# Changing a minibinder against a DUF559 domain-containing protein

The target was a DUF559 domain-containing protein from a Flavobacteriaceae bacterium.

Target sequence: MRNRSQLELKFILLWKEVEGQPLCEEHRFHEKRKWRFDFAHIEAKVAIEIEGGIWNQSRHTKAVGYIKDCEKYNTALFNGWAVIRLPSHWITEEVLLSVKKLIEERCQTSTQNTGQAP

Starting binder sequence: QKKKKKKGKGLSNFTPEERKLKVQLIDLIAEIEDEEMKQKIIEIYEKNRKTLDGLLKILKAMYKEAKKYGSDRRFIKKVKKLIKKAKKLAQ

The two are predicted to dock like this:
Amino acid sequence: MRNRSQLELKFILLWKEVEGQPLCEEHRFHEKRKWRFDFAHIEAKVAIEIEGGIWNQSRHTKAVGYIKDCEKYNTALFNGWAVIRLPSHWITEEVLLSVKKLIEERCQTSTQNTGQAP
Amino acid sequence: QKKKKKKGKGLSNFTPEERKLKVQLIDLIAEIEDEEMKQKIIEIYEKNRKTLDGLLKILKAMYKEAKKYGSDRRFIKKVKKLIKKAKKLAQ
């Protein structure tokens, strides 16, 4: 399946509009689990997950998904990832500019963070 | 002696209304169901996305391709509405 969802395409196009950094698609962040991020900036360890609608899912299915999401995203956090989860109405210029800024800040911290600088 | 330029000024060369039009255009591109049409429109978008005249060109291409590919009437109406908005902003 190479088709992107409608929301993923919206994100990609808007990310270009804010001149966002290059992102890796469907990035695996765990050695053994098959977890993937929809989009990731690997150096900054910033991930973006596009949250599709779940309007037709039963309460039972939603509870299982919630538990799986907790495990995935808590594990990502313990591995240093900042995971930004974007439902459709948060795919906006303002939010994406904030994500862009987070990536920039983490890249600056990563290159200069060695404790005491001369 | 590097003077700080406002970040995002190049990203925001559009007025607020033009940016809103651009977001609505992006929403419509994402709604295209036919993959061949979608790819054609994305290519036109990439070449024309940086100016208001370019946005109007993209919208006109969407209208033409939507009729060619038999897109539903609701989608075509949305495209026509945005064309009118873009023309008004270009005055």
């Amino acid at each position: 399946m190479r088709n992107r969802s409608q929301l993923e395409l919206k994100f990609i196009l808007l990310w270009k509009e804010v001149e966002g950094q290059p992102l890796c698609e469907e990035h695996r962040f765990h050695e053994k689990r098959k977890w993937r991020f929809d989009f990731a900036h690997i150096e900054a360890k910033v991930a973006i997950e596009i949250e599709g609608g779940i309007w037709n899912q039963s309460r039972h299915t939603k509870a299982v998904g919630y538990i799986k999401d907790c495990e995935k995203y808590n594990t990502a956090l313990f591995n240093g990832w900042a995971v930004i989860r974007l439902p459709s109405h948060w795919i906006t210029e303002e939010v994406l500019l904030s994500v862009k800024k987070l990536i920039e800040e983490r890249c600056q911290t990563s290159t200069q963070n060695t404790g005491q600088a001369p | 002696q590097k003077k700080k330029k406002k970040k995002g000024k190049g990203l925001s060369n559009f007025t607020p209304e033009e940016r809103k039009l651009k977001v609505q255009l992006i929403d419509l591109i994402a709604e295209i169901e036919d993959e061949e049409m979608k790819q054609k429109i994305i290519e036109i978008y990439e070449k024309n996305r940086k100016t208001l005249d370019g946005l109007l060109k993209i919208l006109k291409a969407m209208y033409k391709e939507a009729k060619k590919y038999g897109s539903d009437r609701r989608f075509i109406k949305k495209v026509k509405k945005l064309i009118k908005k873009a023309k008004k902003l270009a005055q």

Nothing was measured in a lab: every structure and every outcome came from a prediction model.

## Step 1: A30N

The binder's A30, on helix 1, rested against target Q6 and K10. The A30N form was predicted to grip the target far less tightly, and alanine stayed. The model could not place this variant with confidence, so its contacts were uncertain. A polar amide may have been hard to accommodate where only a methyl group had sat.

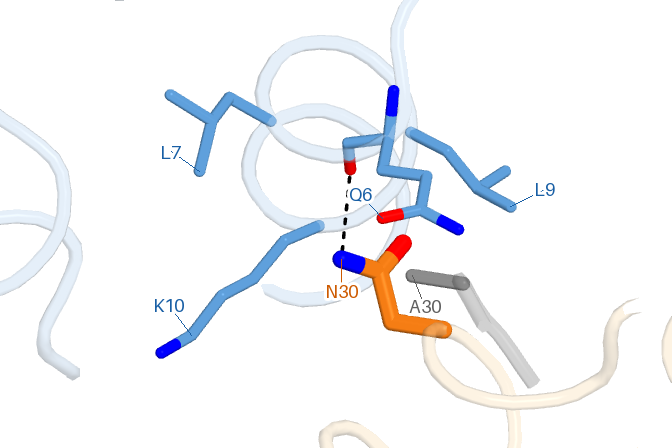
A30N near target Q6, L9 and K10, with the old side chain gray, the new one orange and the target's residues blue. Only one of the repeated predictions is pictured each time, with dashes for its possible hydrogen bonds; a bond that most other predictions lack is treated as absent in the text.

## Step 2: K22H

Also on binder helix 1, K22 lay against target E17 and formed a salt bridge with it. With K22H included, the binder was expected to underperform the working design, so lysine was retained. Histidine still touched E17, but a hydrogen bond replaced the salt bridge, and binder Y45 lost its own hydrogen bond to E17. A shorter, mostly neutral side chain probably served this carboxylate less well.

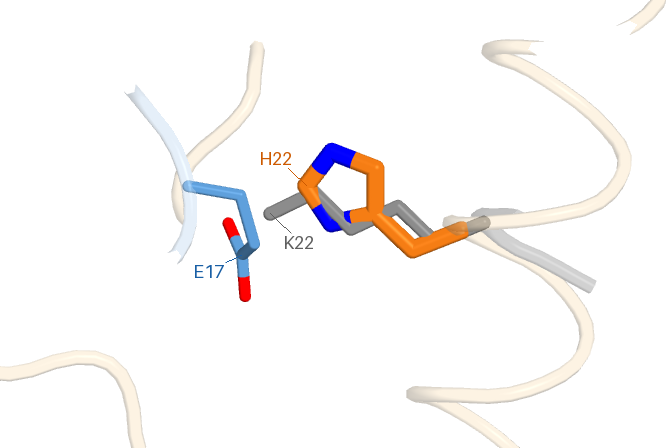
K22H beside target E17.

## Step 3: E35Q/Y45F

On binder helix 2, E35 had no lasting target contact, while Y45 leaned on target L13 and hydrogen-bonded to E17. The binder bearing E35Q/Y45F underperformed the working design in the prediction and was set aside. F45 touched both L13 and E17 but had no hydroxyl for the hydrogen bond, and Q35 stayed out of contact. The missing bond was a plausible cause, though neither change was tested alone.

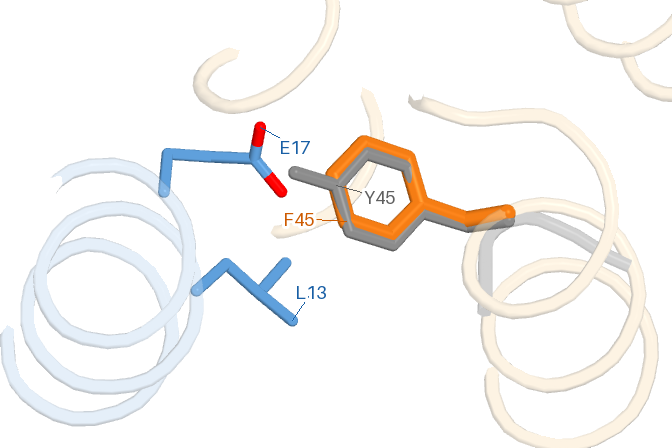
Y45F with target L13 and E17.

## Step 4: L11W/E46Y

L11, in a binder loop, touched target V18 and E19, while E46 on helix 2 formed a salt bridge with target K16. Following L11W/E46Y, the binder was predicted to bind more tightly, and it became the working design.

W11 lay against target E17, V18 and E93 and hydrogen-bonded to E93. Y46 gave up the salt bridge but covered target L13 as well as K16, and binder R49 now touched K16 despite their like charges. The two broad rings probably added enough packing to offset the less favorable charges, but their separate shares were unknown.

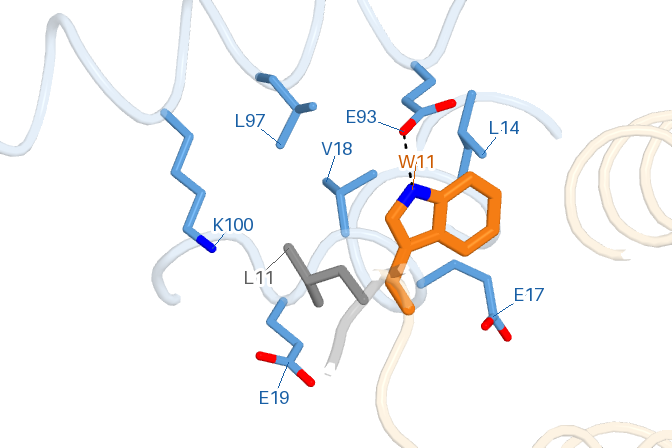
L11W among target residues including E17, V18, E19 and E93.

## Step 5: I26Y/Y45L

I26, on binder helix 1, nestled among target K10, L13 and L14, while Y45 met L13 and hydrogen-bonded to E17. The I26Y/Y45L form was computed to grip far less tightly and was dropped. No reliable arrangement of the complex emerged. Tyrosine may have crowded the space around position 26, and leucine could not supply the hydrogen bond at 45; either or both could have mattered.

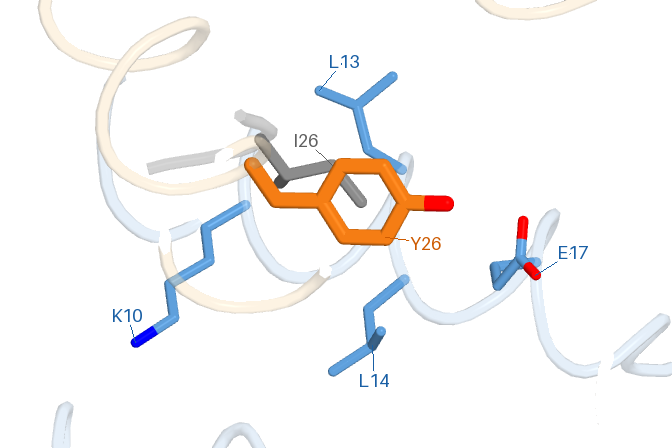
I26Y with target K10, L13, L14 and E17.

## Step 6: I26T/E31A

This step replaced I26, with its contacts to target K10, L13 and L14, and E31, a helix 1 residue that only grazed target Q6. With I26T/E31A included, the binder was expected to fall far short of the working design, and neither change was kept. Its placement was too uncertain to read contacts from. A smaller, polar threonine plausibly suited the target's two leucines poorly, although a role for E31A could not be excluded.

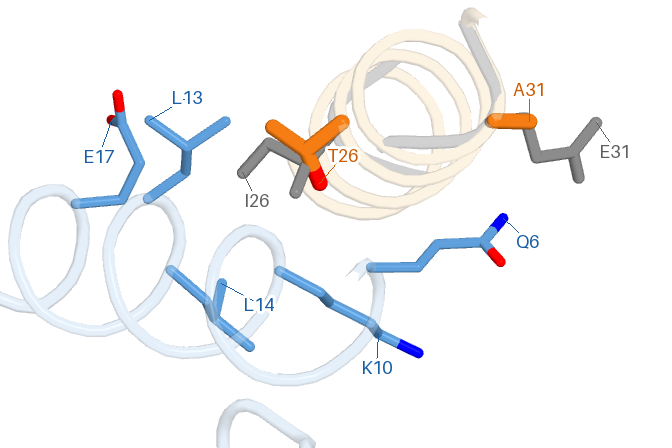
I26T/E31A laid onto the earlier design's pose, with target Q6, K10, L13, L14 and E17.

## Step 7: R19K/A30S

On helix 1 of the working design, R19 only brushed target E93, and A30 touched Q6. The binder bearing R19K/A30S was predicted to perform like the working design, which stayed unchanged. K19 formed a salt bridge with E93, and S30 reached target L9 as well as Q6. These added contacts did not explain the level result; the changes may each have been neutral or may have cancelled out.

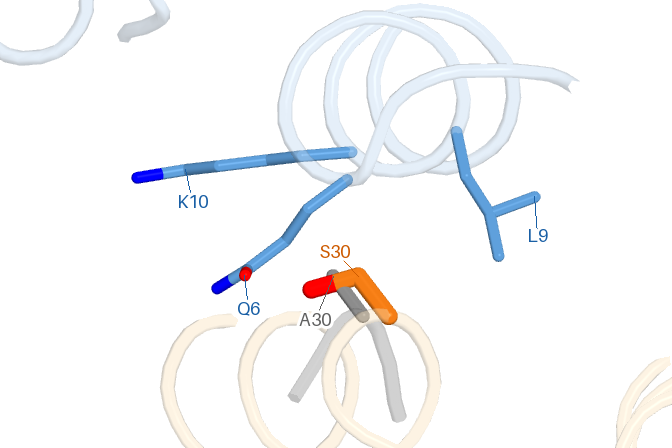
A30S with target Q6, L9 and K10.

## Step 8: I26L

Here the binder's I26, seated against target K10, L13 and L14, was changed alone. Following I26L, modelled binding was far weaker, and isoleucine stayed. Leucine kept L13 and L14 but lost K10. On binder helix 2, I42 also parted from target L9, and Y45 and Y46 from L13. Since leucine and isoleucine are equal in size and similarly hydrophobic, shape at position 26 probably helped to seat both helices.

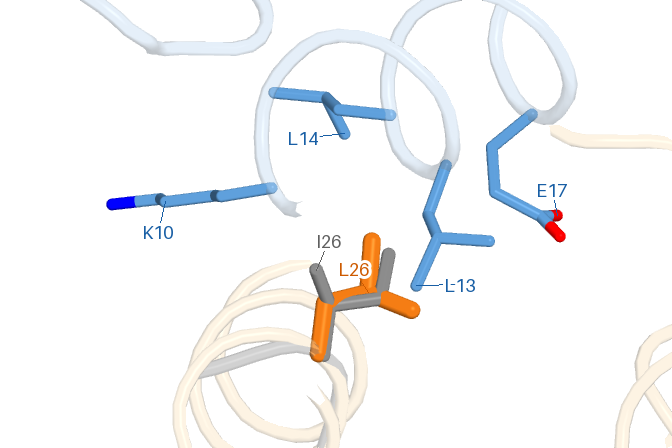
I26L with target K10, L13, L14 and E17.

## Step 9: I42Y/R49H

The binder's I42 touched target L9, while R49, in the loop after helix 2, lay along K16 and E17 and formed a salt bridge with E17. The I42Y/R49H form was predicted to grip far less tightly and was discarded. Y42 reached L9 and L13, H49 kept both neighbors with only a hydrogen bond to E17, and binder A30 lost target Q6. The lost charge, the added bulk or both may have been responsible.

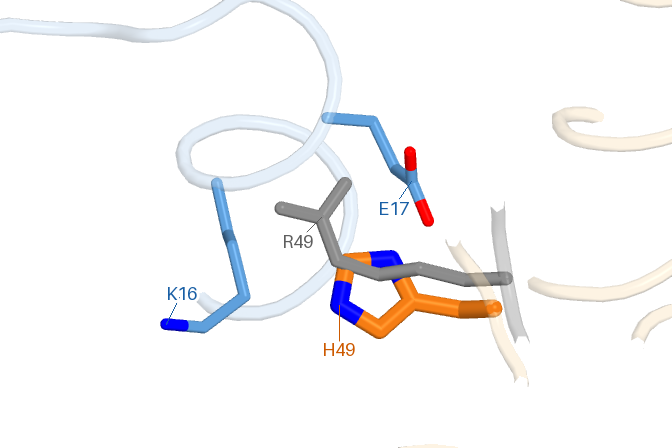
R49H beside target K16 and E17.

## Step 10: Y45K

The binder's Y45 did two jobs, resting on target L13 and hydrogen-bonding to E17. With Y45K included, the binder was expected to trail the working design, so tyrosine remained. Lysine made a salt bridge with E17, but neither it nor binder Y46 touched L13. Another charge pair apparently did not make up for uncovering that leucine.

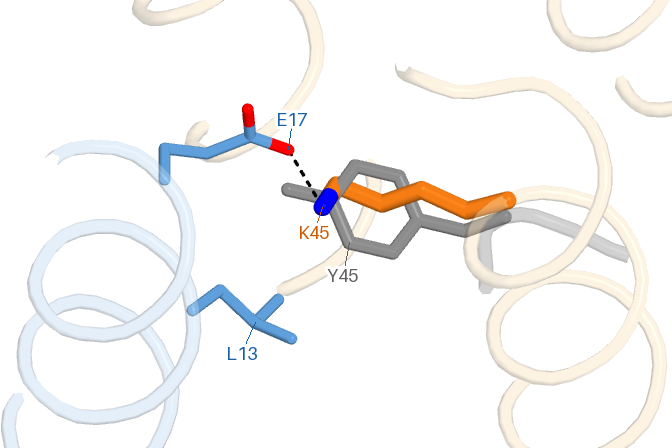
Y45K with target L13 and E17.

## Step 11: R49D

The binder's R49 sat close to the like charge of target K16 while pairing with E17. The binder bearing R49D fell far below the working design in the prediction and was not kept. Aspartate lost the packing against both residues and put a negative charge beside E17. Attraction had likely turned into repulsion, suggesting that E17 mattered more than K16 in setting the preferred charge here.

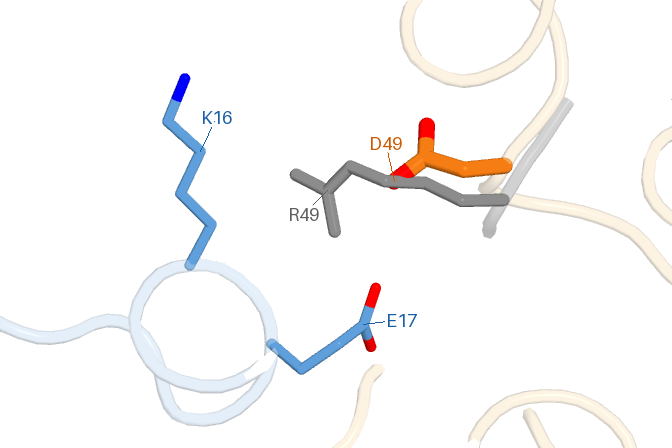
R49D beside target K16 and E17.

## Step 12: D27L

D27, on binder helix 1, touched target K10 and formed a salt bridge with it. Following D27L, the binder was computed to bind far less tightly, and aspartate was retained. Leucine still lay against K10 but could not pair with its charge, and binder A30 lost target Q6. The salt bridge probably helped to hold this part of the helix in place.

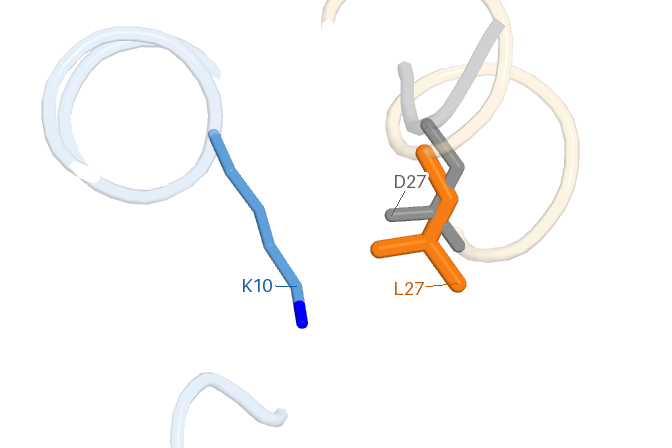
D27L beside target K10.

## Step 13: A30V

In the working design, A30 touched only target Q6. The A30V form was predicted to grip more tightly and became the working design, with L11W/E46Y carried along. Valine rested against target L9 and K10 instead of Q6. Its extra methyl groups likely suited the leucine and the hydrocarbon stem of the lysine, which could also explain why the similarly sized but polar asparagine had fared so differently.

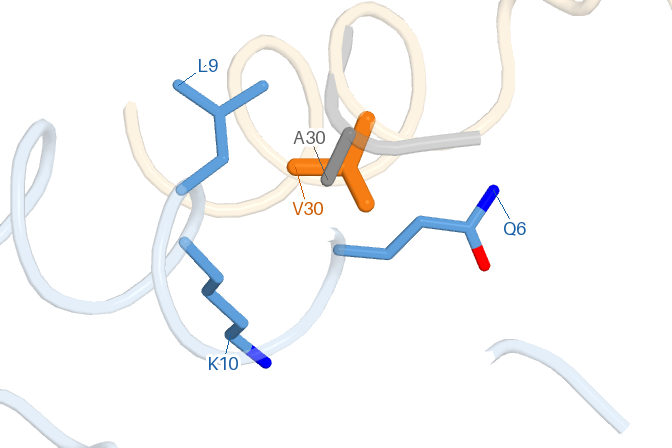
A30V with target Q6, L9 and K10.

## Step 14: Y45F/R49Y

Both binder residues held target E17, Y45 by a hydrogen bond and R49 by a salt bridge, while also touching L13 and K16 respectively. With Y45F/R49Y included, the binder was expected to lag far behind the working design, and the pair was dropped.

F45 touched L13 and K16, and Y49 touched K16 and E17. Elsewhere, binder W11 gained contact with target L97, and R19 with E93. This packing apparently could not replace two polar links to E17, though the cost of each change was not separated.

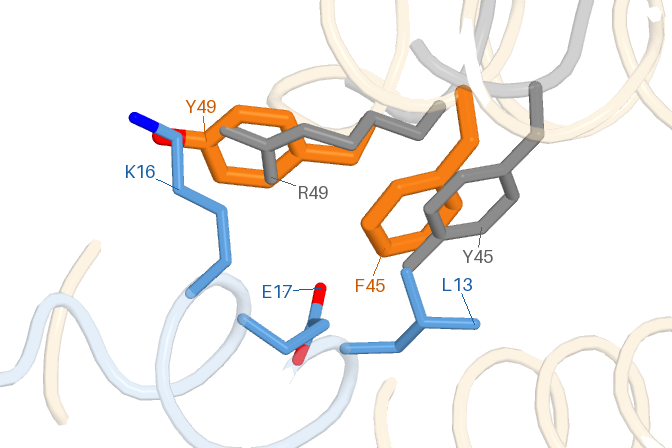
Y45F/R49Y with target L13, K16 and E17.

## Step 15: I42V

I42 reached from binder helix 2 to target L9. The binder bearing I42V performed like the working design in the prediction, and isoleucine stayed. The shorter valine made no persistent target contact. That contact therefore seemed dispensable, perhaps because binder V30 now also met L9.

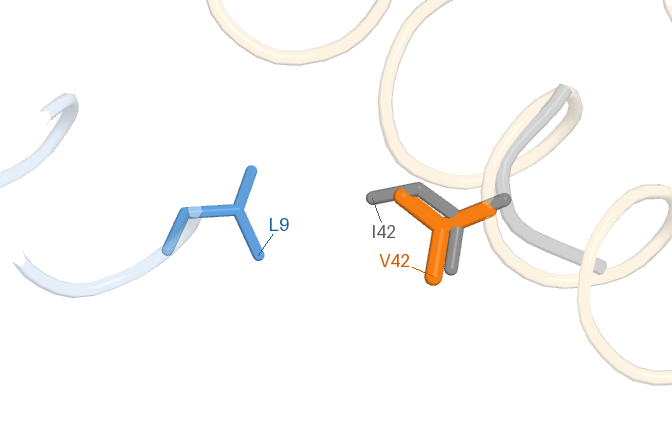
I42V near target L9.

## Step 16: I26V

The same shortening was applied to binder I26, which lay among target K10, L13 and L14. Following I26V, predicted binding was far weaker, and the change was not kept. Valine retained L13 and L14 but lost K10, and the binder shifted on the target. Valine branches as isoleucine does, so this result and I26L together suggested that both length and branching mattered.

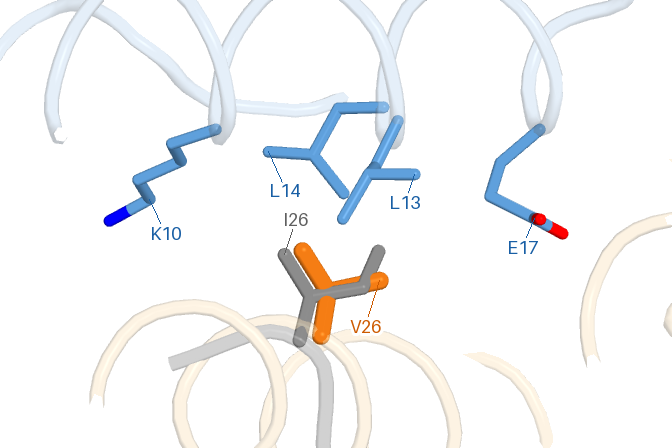
I26V with target K10, L13, L14 and E17.

## Step 17: K5A

K5, in the binder's opening loop, had no regular contact with the target. The K5A form was predicted to grip about as tightly, and the working design stood. Alanine made no stable contact either, as would be expected of a position outside the interface.

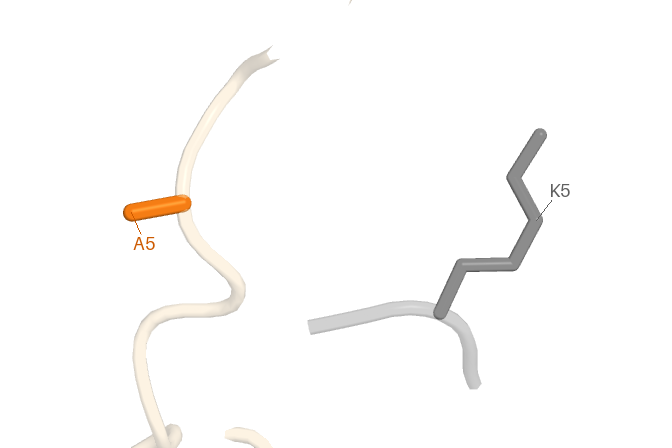
K5A, with the old binder laid onto the new pose and no target residue close enough to be drawn.

## The resulting design: L11W/A30V/E46Y

The best design combined the changes from steps 4 and 13. It was predicted to outbind the starting binder, and its interface was modelled with confidence.

Final binder sequence: QKKKKKKGKGWSNFTPEERKLKVQLIDLIVEIEDEEMKQKIIEIYYKNRKTLDGLLKILKAMYKEAKKYGSDRRFIKKVKKLIKKAKKLAQ

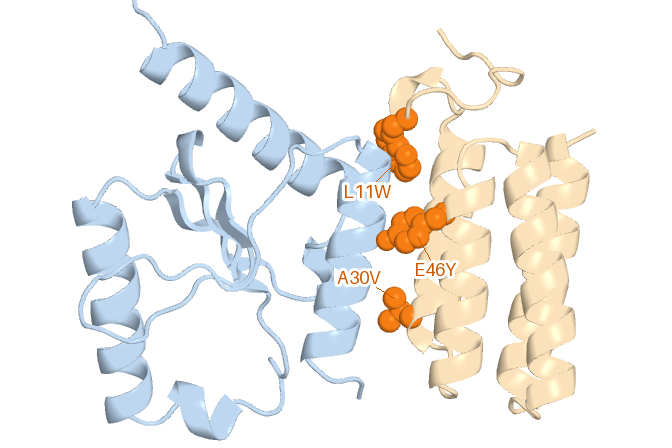
The whole final complex, with the target pale blue, the binder pale orange and the L11W/A30V/E46Y side chains as orange spheres.

## What this target wanted from a binder

The predictions favored closely fitted hydrophobic side chains over target L9, L13 and L14. Binder position 26 called for isoleucine, with even leucine and valine far poorer, and valine did best of the residues tried at 30. W11 and Y46 were favored as a pair, reaching target V18 and E93 on one side and L13 and K16 on the other. Binder positions 5 and 42 tolerated the smaller residues tried.

Around that patch, the predictions favored matching the target's charges: binder D27 opposite K10, and K22 and R49 opposite E17, with Y45 both covering L13 and hydrogen-bonding to E17. They argued against reshaping I26, putting asparagine at 30 or a negative charge at 49, trading the ring at 45 for lysine, and giving up the polar links to target K10 and E17 for packing alone.